# Reading an antibody interface with a bacterial plasmid stabilization protein

The target is a bacterial plasmid stabilization protein: MSCKVRYTLAAKEDLKRLFTFLAEHDIQAAKHARKTIATSIQLLEQFPFTCRKAVSDSACLRELVISFGGAGYVALFEIEDNETVTVLAVRHQREDDYH

The starting antibody Fv, numbered sequentially along each chain, is: VH: EVQLVESGGGLVQPGGSLRLSCAASGFDFAYSYMNWVRQAPGKGLEWVGEILAFYRSYTTHYAESVKGRFTISRDDSKNSLYLQMNSLKTEDTAVYYCARLRHQVVGAWPAKAKKDPWGQGTTVTVSS VL: DIVMTQTPLSLSVTPGQPASISCKSSQSVLDDIVEILVNWVLQKPGQSPQRLIYETSNRDSGVPDRFSGSGSGTDFTLKISRVEAEDVGVYYCMQKYRGTTFGQGTKLEIK

Every structure and binding outcome described here comes from computation, not from experiment.

## The heavy-chain loops CDR-H2 and CDR-H1

Q: The starting design is our first reference. Its heavy R56 forms a salt bridge with target D14, hydrogen-bonds to the target backbone at A10 and L88, and rests against target A10 and A89. What does heavy R56->V do?

A: Predicted affinity falls, and the reference stays. The variant cannot be placed reliably on the target, so its contacts are unknown. A short, uncharged valine presumably cannot replace arginine's reach, charge and hydrogen-bond donors.

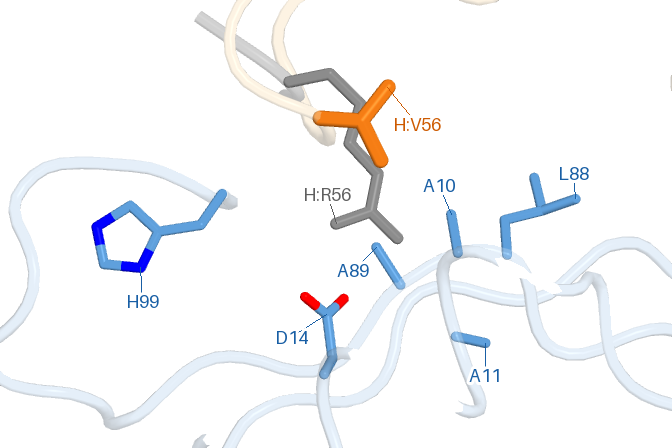
Heavy R56->V is shown with the old side chain in gray, the new one in orange, and target residues including A10, D14 and L88 in blue. Dashes in these pictures mark polar contacts in a single prediction; the text follows the consensus of the predictions, so the two can differ.

Q: Heavy D28, in CDR-H1, only grazes target S58. How does heavy D28->L fare?

A: Predicted binding is improved, and this design becomes the reference. The leucine lightly contacts target V55, D57, S58 and L61. Elsewhere, heavy Y55 gains a backbone hydrogen bond with target H99, and heavy V105 and V106 meet target Y7 and L9, respectively. Leucine probably suits this patch better than aspartate because its neighbors include both nonpolar side chains and an acid.

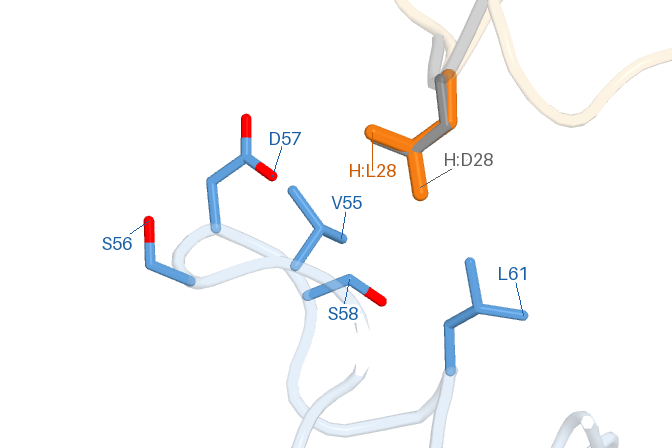
Heavy D28->L appears beside target V55, D57, S58 and L61.

Q: With heavy L28 now brushing target V55, D57, S58 and L61, what follows from heavy L28->K?

A: The design scores below the reference, so leucine is kept. Lysine only skims target S58, and several other contacts disappear, including the bond between heavy Y55 and target H99. Both aspartate and lysine trail leucine, which suggests that nonpolar character matters more here than the sign of the charge.

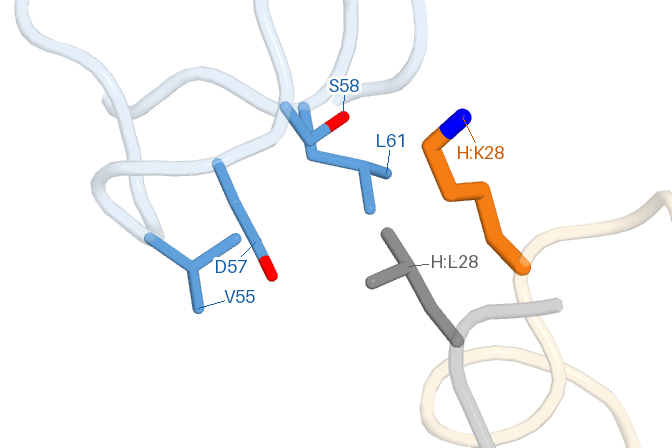
Heavy L28->K is drawn with target V55, D57, S58 and L61.

## CDR-H3 and the light-chain loops

Q: The backbone of heavy P110 hydrogen-bonds to target T84, and heavy K114 forms a salt bridge with target E78. What happens with heavy P110->S and heavy K114->N together?

A: Predicted affinity falls sharply, and neither substitution is kept. Serine has only faint contact with target R6 and T84, as does asparagine with target E78. The lost bonds and a loop loosened by removing proline are plausible causes, but this pair cannot separate them.

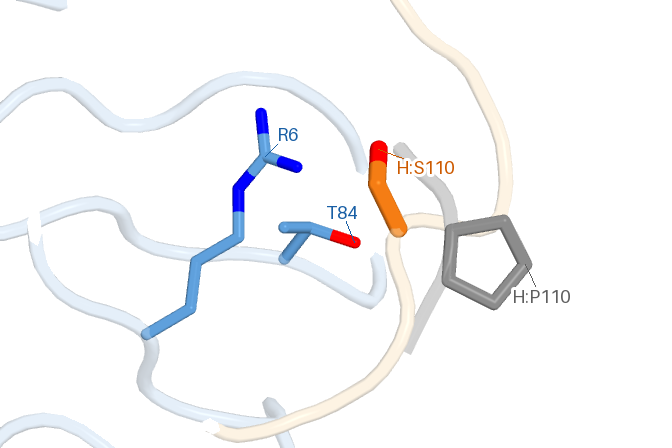
Heavy P110->S is shown near target R6 and T84.

Q: Light E55 makes a salt bridge with target R6, and light R98 makes another with target E13. How does a design with light E55->R and light R98->Y compare?

A: It is a far poorer predicted binder, with no dependable modelled complex, and the reference holds. The new arginine would likely repel target R6, while tyrosine has no charge to offer target E13. Either or both could be responsible.

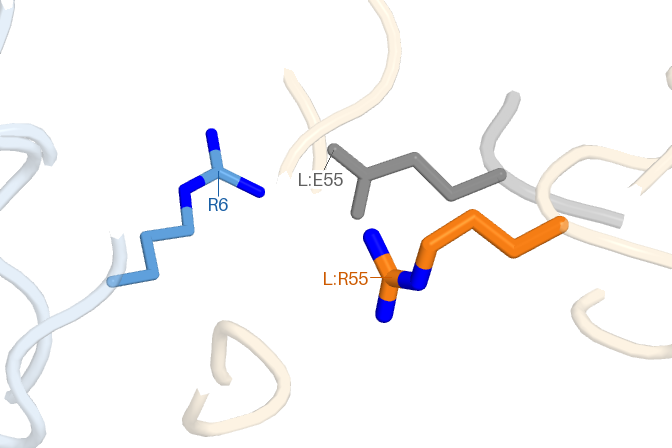
Light E55->R is drawn with target R6.

Q: Heavy Q104 lies against target L9 and shares a backbone hydrogen bond with it, while light D32 forms a salt bridge with target K16. What comes of heavy Q104->F with light D32->Y?

A: Predicted binding is reduced, and both are set aside. Phenylalanine merely brushes target T8 and L9, without the backbone bond, and tyrosine finds no lasting contact. The added rings apparently fail to repay the lost polar interactions.

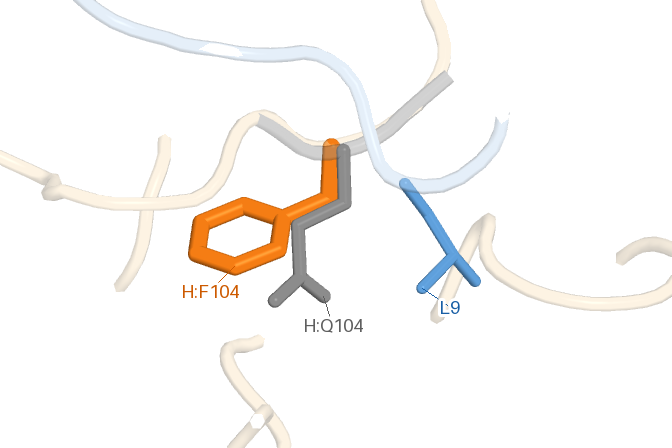
Heavy Q104->F appears next to target L9.

Q: Light Y97, in CDR-L3, also leans on target L9. What is the effect of light Y97->D?

A: The design is predicted to bind worse, so tyrosine stays. Aspartate hardly reaches target L9, and the backbone bonds from heavy Y55 to target H99 and from heavy P110 to target T84 are lost. A small, charged side chain is probably a poor substitute for a ring covering leucine.

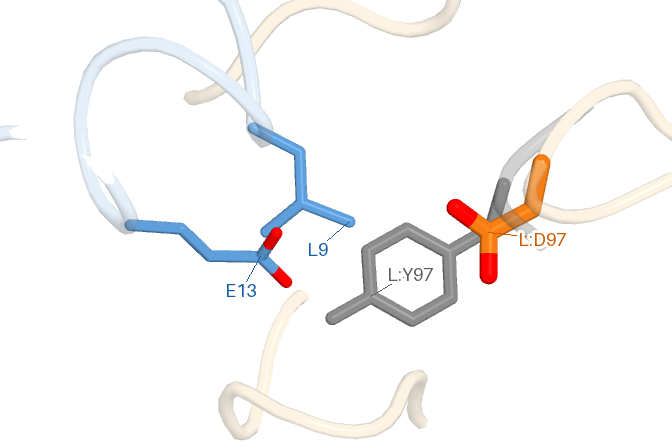
Light Y97->D is shown with target L9 and E13.

## Around the target's loops and strands

Q: Heavy L28 loosely contacts target V55, D57, S58 and L61. Heavy K112 rests on target D81 and hydrogen-bonds to it through its own backbone. Where do heavy L28->I and heavy K112->H leave the design?

A: It scores below the reference and is dropped. Isoleucine fits more closely against target D57, S58 and L61, while histidine stays against target D81 without the hydrogen bond. The backbone bonds of heavy Y55 and P110 also vanish. These losses may outweigh the closer fit, though neither substitution is tested alone.

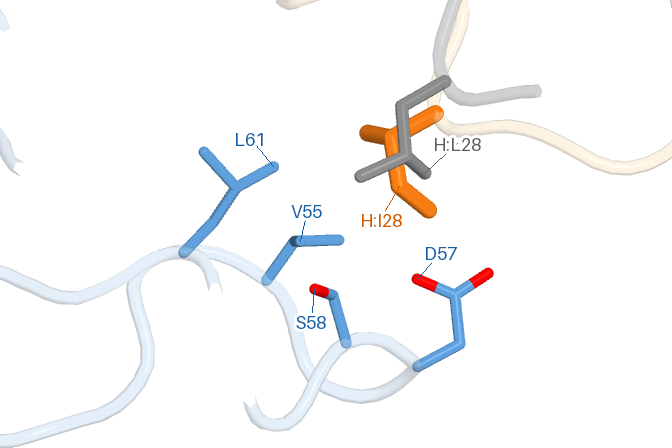
Heavy L28->I is drawn among target V55, D57, S58 and L61.

Q: Heavy A111 sits against target E80 and T84. What does heavy A111->N bring?

A: Predicted affinity falls, and alanine is retained. Asparagine hydrogen-bonds to target R6 and still meets target T84, but heavy P110 and K112 lose their backbone bonds to target T84 and D81. The larger side chain seems to displace its neighbors, so a new hydrogen bond can come at a net cost.

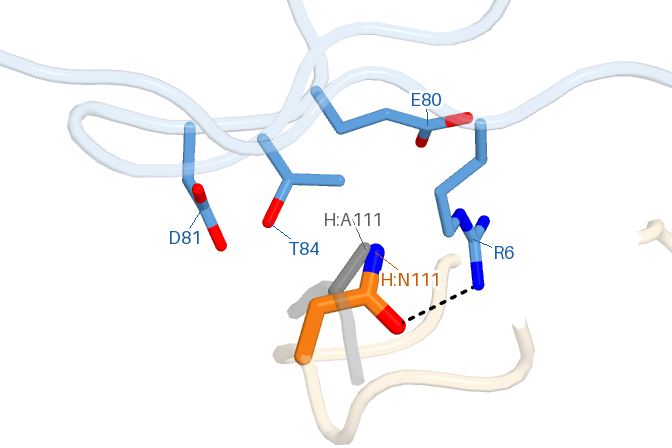
Heavy A111->N appears with target R6, E80, D81 and T84.

Q: Heavy F54 has glancing contact with target D97 and Y98, and light I33 has no consistent partner. How do heavy F54->K and light I33->D fare together?

A: Predicted affinity rises, and both enter the reference. Lysine just reaches target D97, while aspartate makes no persistent contact. Heavy H103 settles against target T8 and L88, and the backbone bond of heavy Y55 moves from target H99 to Y98. A positive charge near target D97 may help, but the gain belongs to the pair.

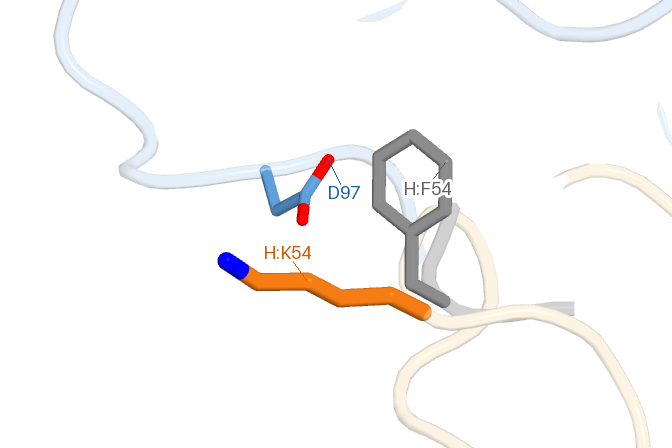
Heavy F54->K is shown beside target D97.

## The heavy-chain arginines and their surroundings

Q: Heavy R56 retains its starting contacts and now also engages target H99. Heavy V106 shares a backbone hydrogen bond with target Y7 and touches target L9. What results from heavy R56->W plus heavy V106->R?

A: Predicted binding is greatly reduced, and the reference stands. No trustworthy arrangement of the complex emerges. Tryptophan cannot form a salt bridge with target D14, and arginine may fit badly beside target L9, although both explanations are inferences.

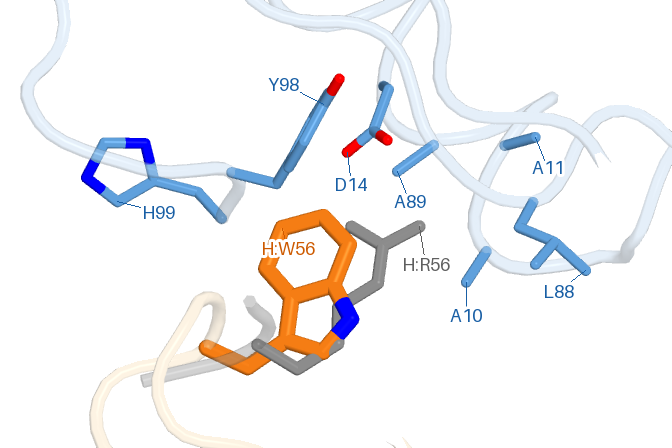
Heavy R56->W, with the variant laid onto the reference's pose, is shown near target A10, D14, L88 and H99.

Q: Heavy R102 forms a salt bridge with target E80 but lies near the like-charged target R6. Light Y97 has only slight contact with target L9 in this reference. What about heavy R102->Q with light Y97->F?

A: This design is a poorer predicted binder and is not carried forward. Phenylalanine sits against target L9, but glutamine has no stable partner, and heavy H103 leaves target T8 and L88. Losing the salt bridge may cost more than relieving the repulsion saves, though the light-chain substitution could also contribute.

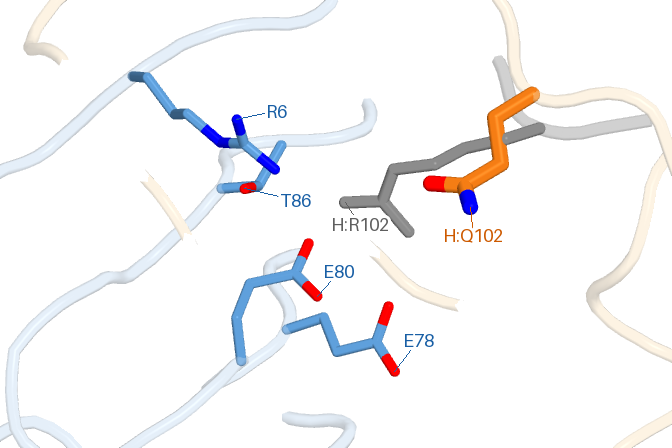
Heavy R102->Q is drawn with target R6, E78, E80 and T86.

Q: Heavy A30 makes no regular contact with the target, and heavy A113 only skims target E80. What do heavy A30->G and heavy A113->V do?

A: The design is predicted to bind better and becomes the reference. Glycine remains without a partner, and valine lightly touches target R6 and E80, while contacts from heavy H103 to target L88 and from heavy W109 to target V5 are lost. These contacts do not explain the gain.

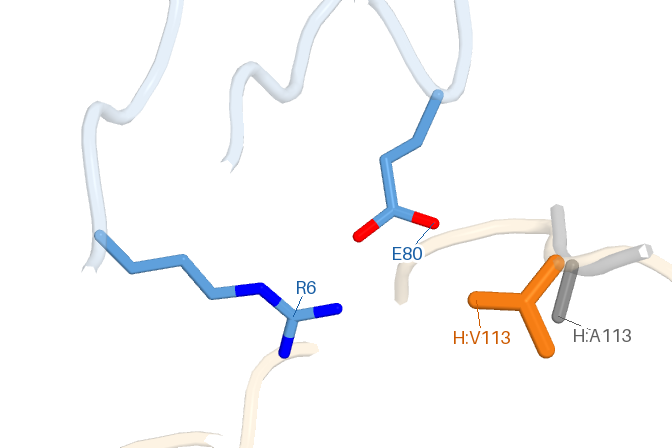
Heavy A113->V appears beside target R6 and E80.

## The charge pairs at target D14, R6 and E80

Q: Heavy R56 still pairs with target D14 and bonds to the target backbone at L88 and H99, while light E55 pairs with target R6. How does heavy R56->S with light E55->D compare?

A: It scores far below the reference, and neither is adopted. Serine only grazes target A10 and H99, aspartate loses hold of target R6, and heavy Q104 parts from target L9. Aspartate keeps the charge of glutamate but is shorter, so reach may matter at both substituted positions.

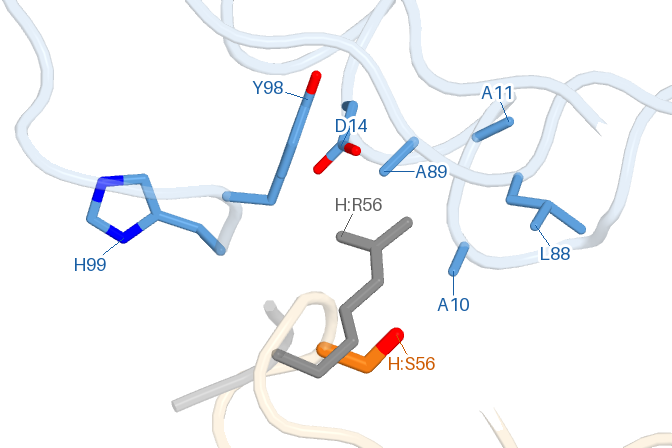
Heavy R56->S is shown among target A10, D14, L88 and H99.

Q: Heavy R102 bridges to target E80, and neighboring heavy H103 rests on target T8. What follows from heavy R102->A and heavy H103->F?

A: Predicted affinity falls steeply, leaving the reference in place. Phenylalanine covers target T8 and L88, but alanine has no sustained contact, and heavy K112 loses its bond to target D81. Both designs lacking heavy R102 fare worse, which points to its salt bridge without isolating it.

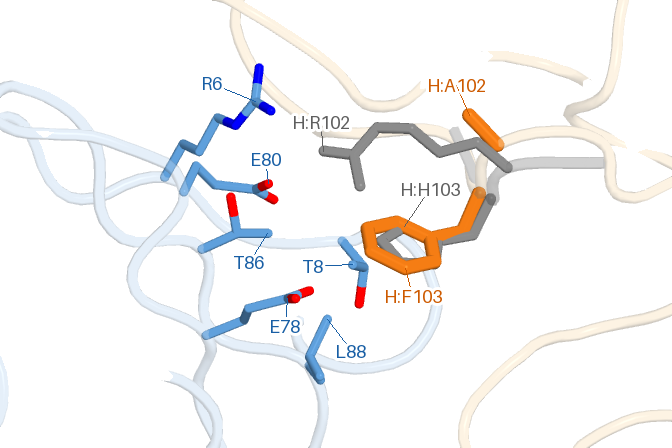
Heavy H103->F and heavy R102->A are drawn with target R6, T8, E80 and L88.

Q: Heavy V105 presses against target R6, the same residue that forms a salt bridge with light E55. What happens with heavy V105->Q and light E55->W?

A: The design is predicted to bind far worse and is discarded. Its position on the target is too uncertain for contacts to be read. Target R6 would lose both a nonpolar neighbor and an acidic partner, and tryptophan may also crowd the site.

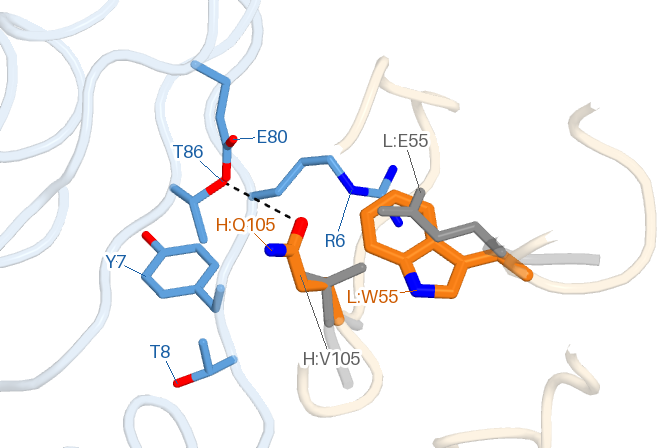
Heavy V105->Q and light E55->W appear with target R6, Y7, T8, E80 and T86.

## The interface as a whole

The best design of the series carries heavy D28->L, A30->G, F54->K and A113->V, together with light I33->D. It is predicted to bind far better than the start, and its interface is modelled with confidence.

Its sequence is: VH: EVQLVESGGGLVQPGGSLRLSCAASGFLFGYSYMNWVRQAPGKGLEWVGEILAKYRSYTTHYAESVKGRFTISRDDSKNSLYLQMNSLKTEDTAVYYCARLRHQVVGAWPAKVKKDPWGQGTTVTVSS VL: DIVMTQTPLSLSVTPGQPASISCKSSQSVLDDDVEILVNWVLQKPGQSPQRLIYETSNRDSGVPDRFSGSGSGTDFTLKISRVEAEDVGVYYCMQKYRGTTFGQGTKLEIK

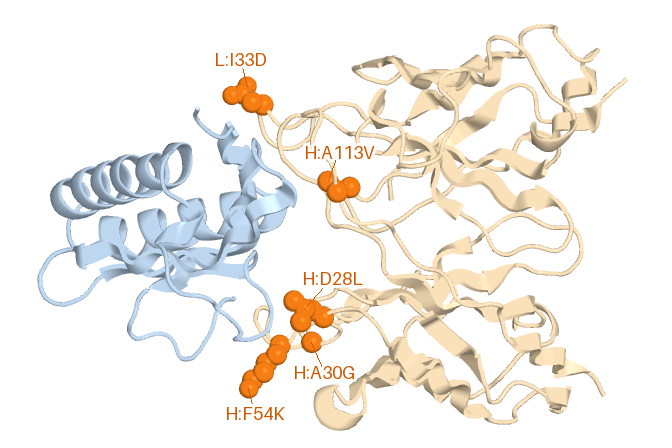
The whole final complex shows the target in pale blue and the binder in pale orange, with side chains that differ from the start as orange spheres.

The predictions favor long, charged side chains that reach their partners. Heavy R56 has the most direct support, pairing with target D14 while bonding to the target backbone. Light E55 with target R6, heavy R102 with target E80, and heavy K114 with target E78 also appear important, although that evidence comes from paired substitutions.

Around these charges, the predictions favor leucine at heavy 28 beside target V55, an aromatic ring at light 97 against target L9, and a small alanine at heavy 111 next to target T84. Heavy Q104, V106 and K112 supply backbone hydrogen bonds to target L9, Y7 and D81. The rings of heavy Y31, Y55 and W109 cover more of the target, but no design tests them.

This target, as modelled, disfavors shortening, neutralizing or reversing the charged anchors, and placing charge at heavy 28 or an acid at light 97. The predictions favor keeping the salt bridges and CDR-H3 backbone bonds intact over trading them for a closer local fit or a new side-chain hydrogen bond.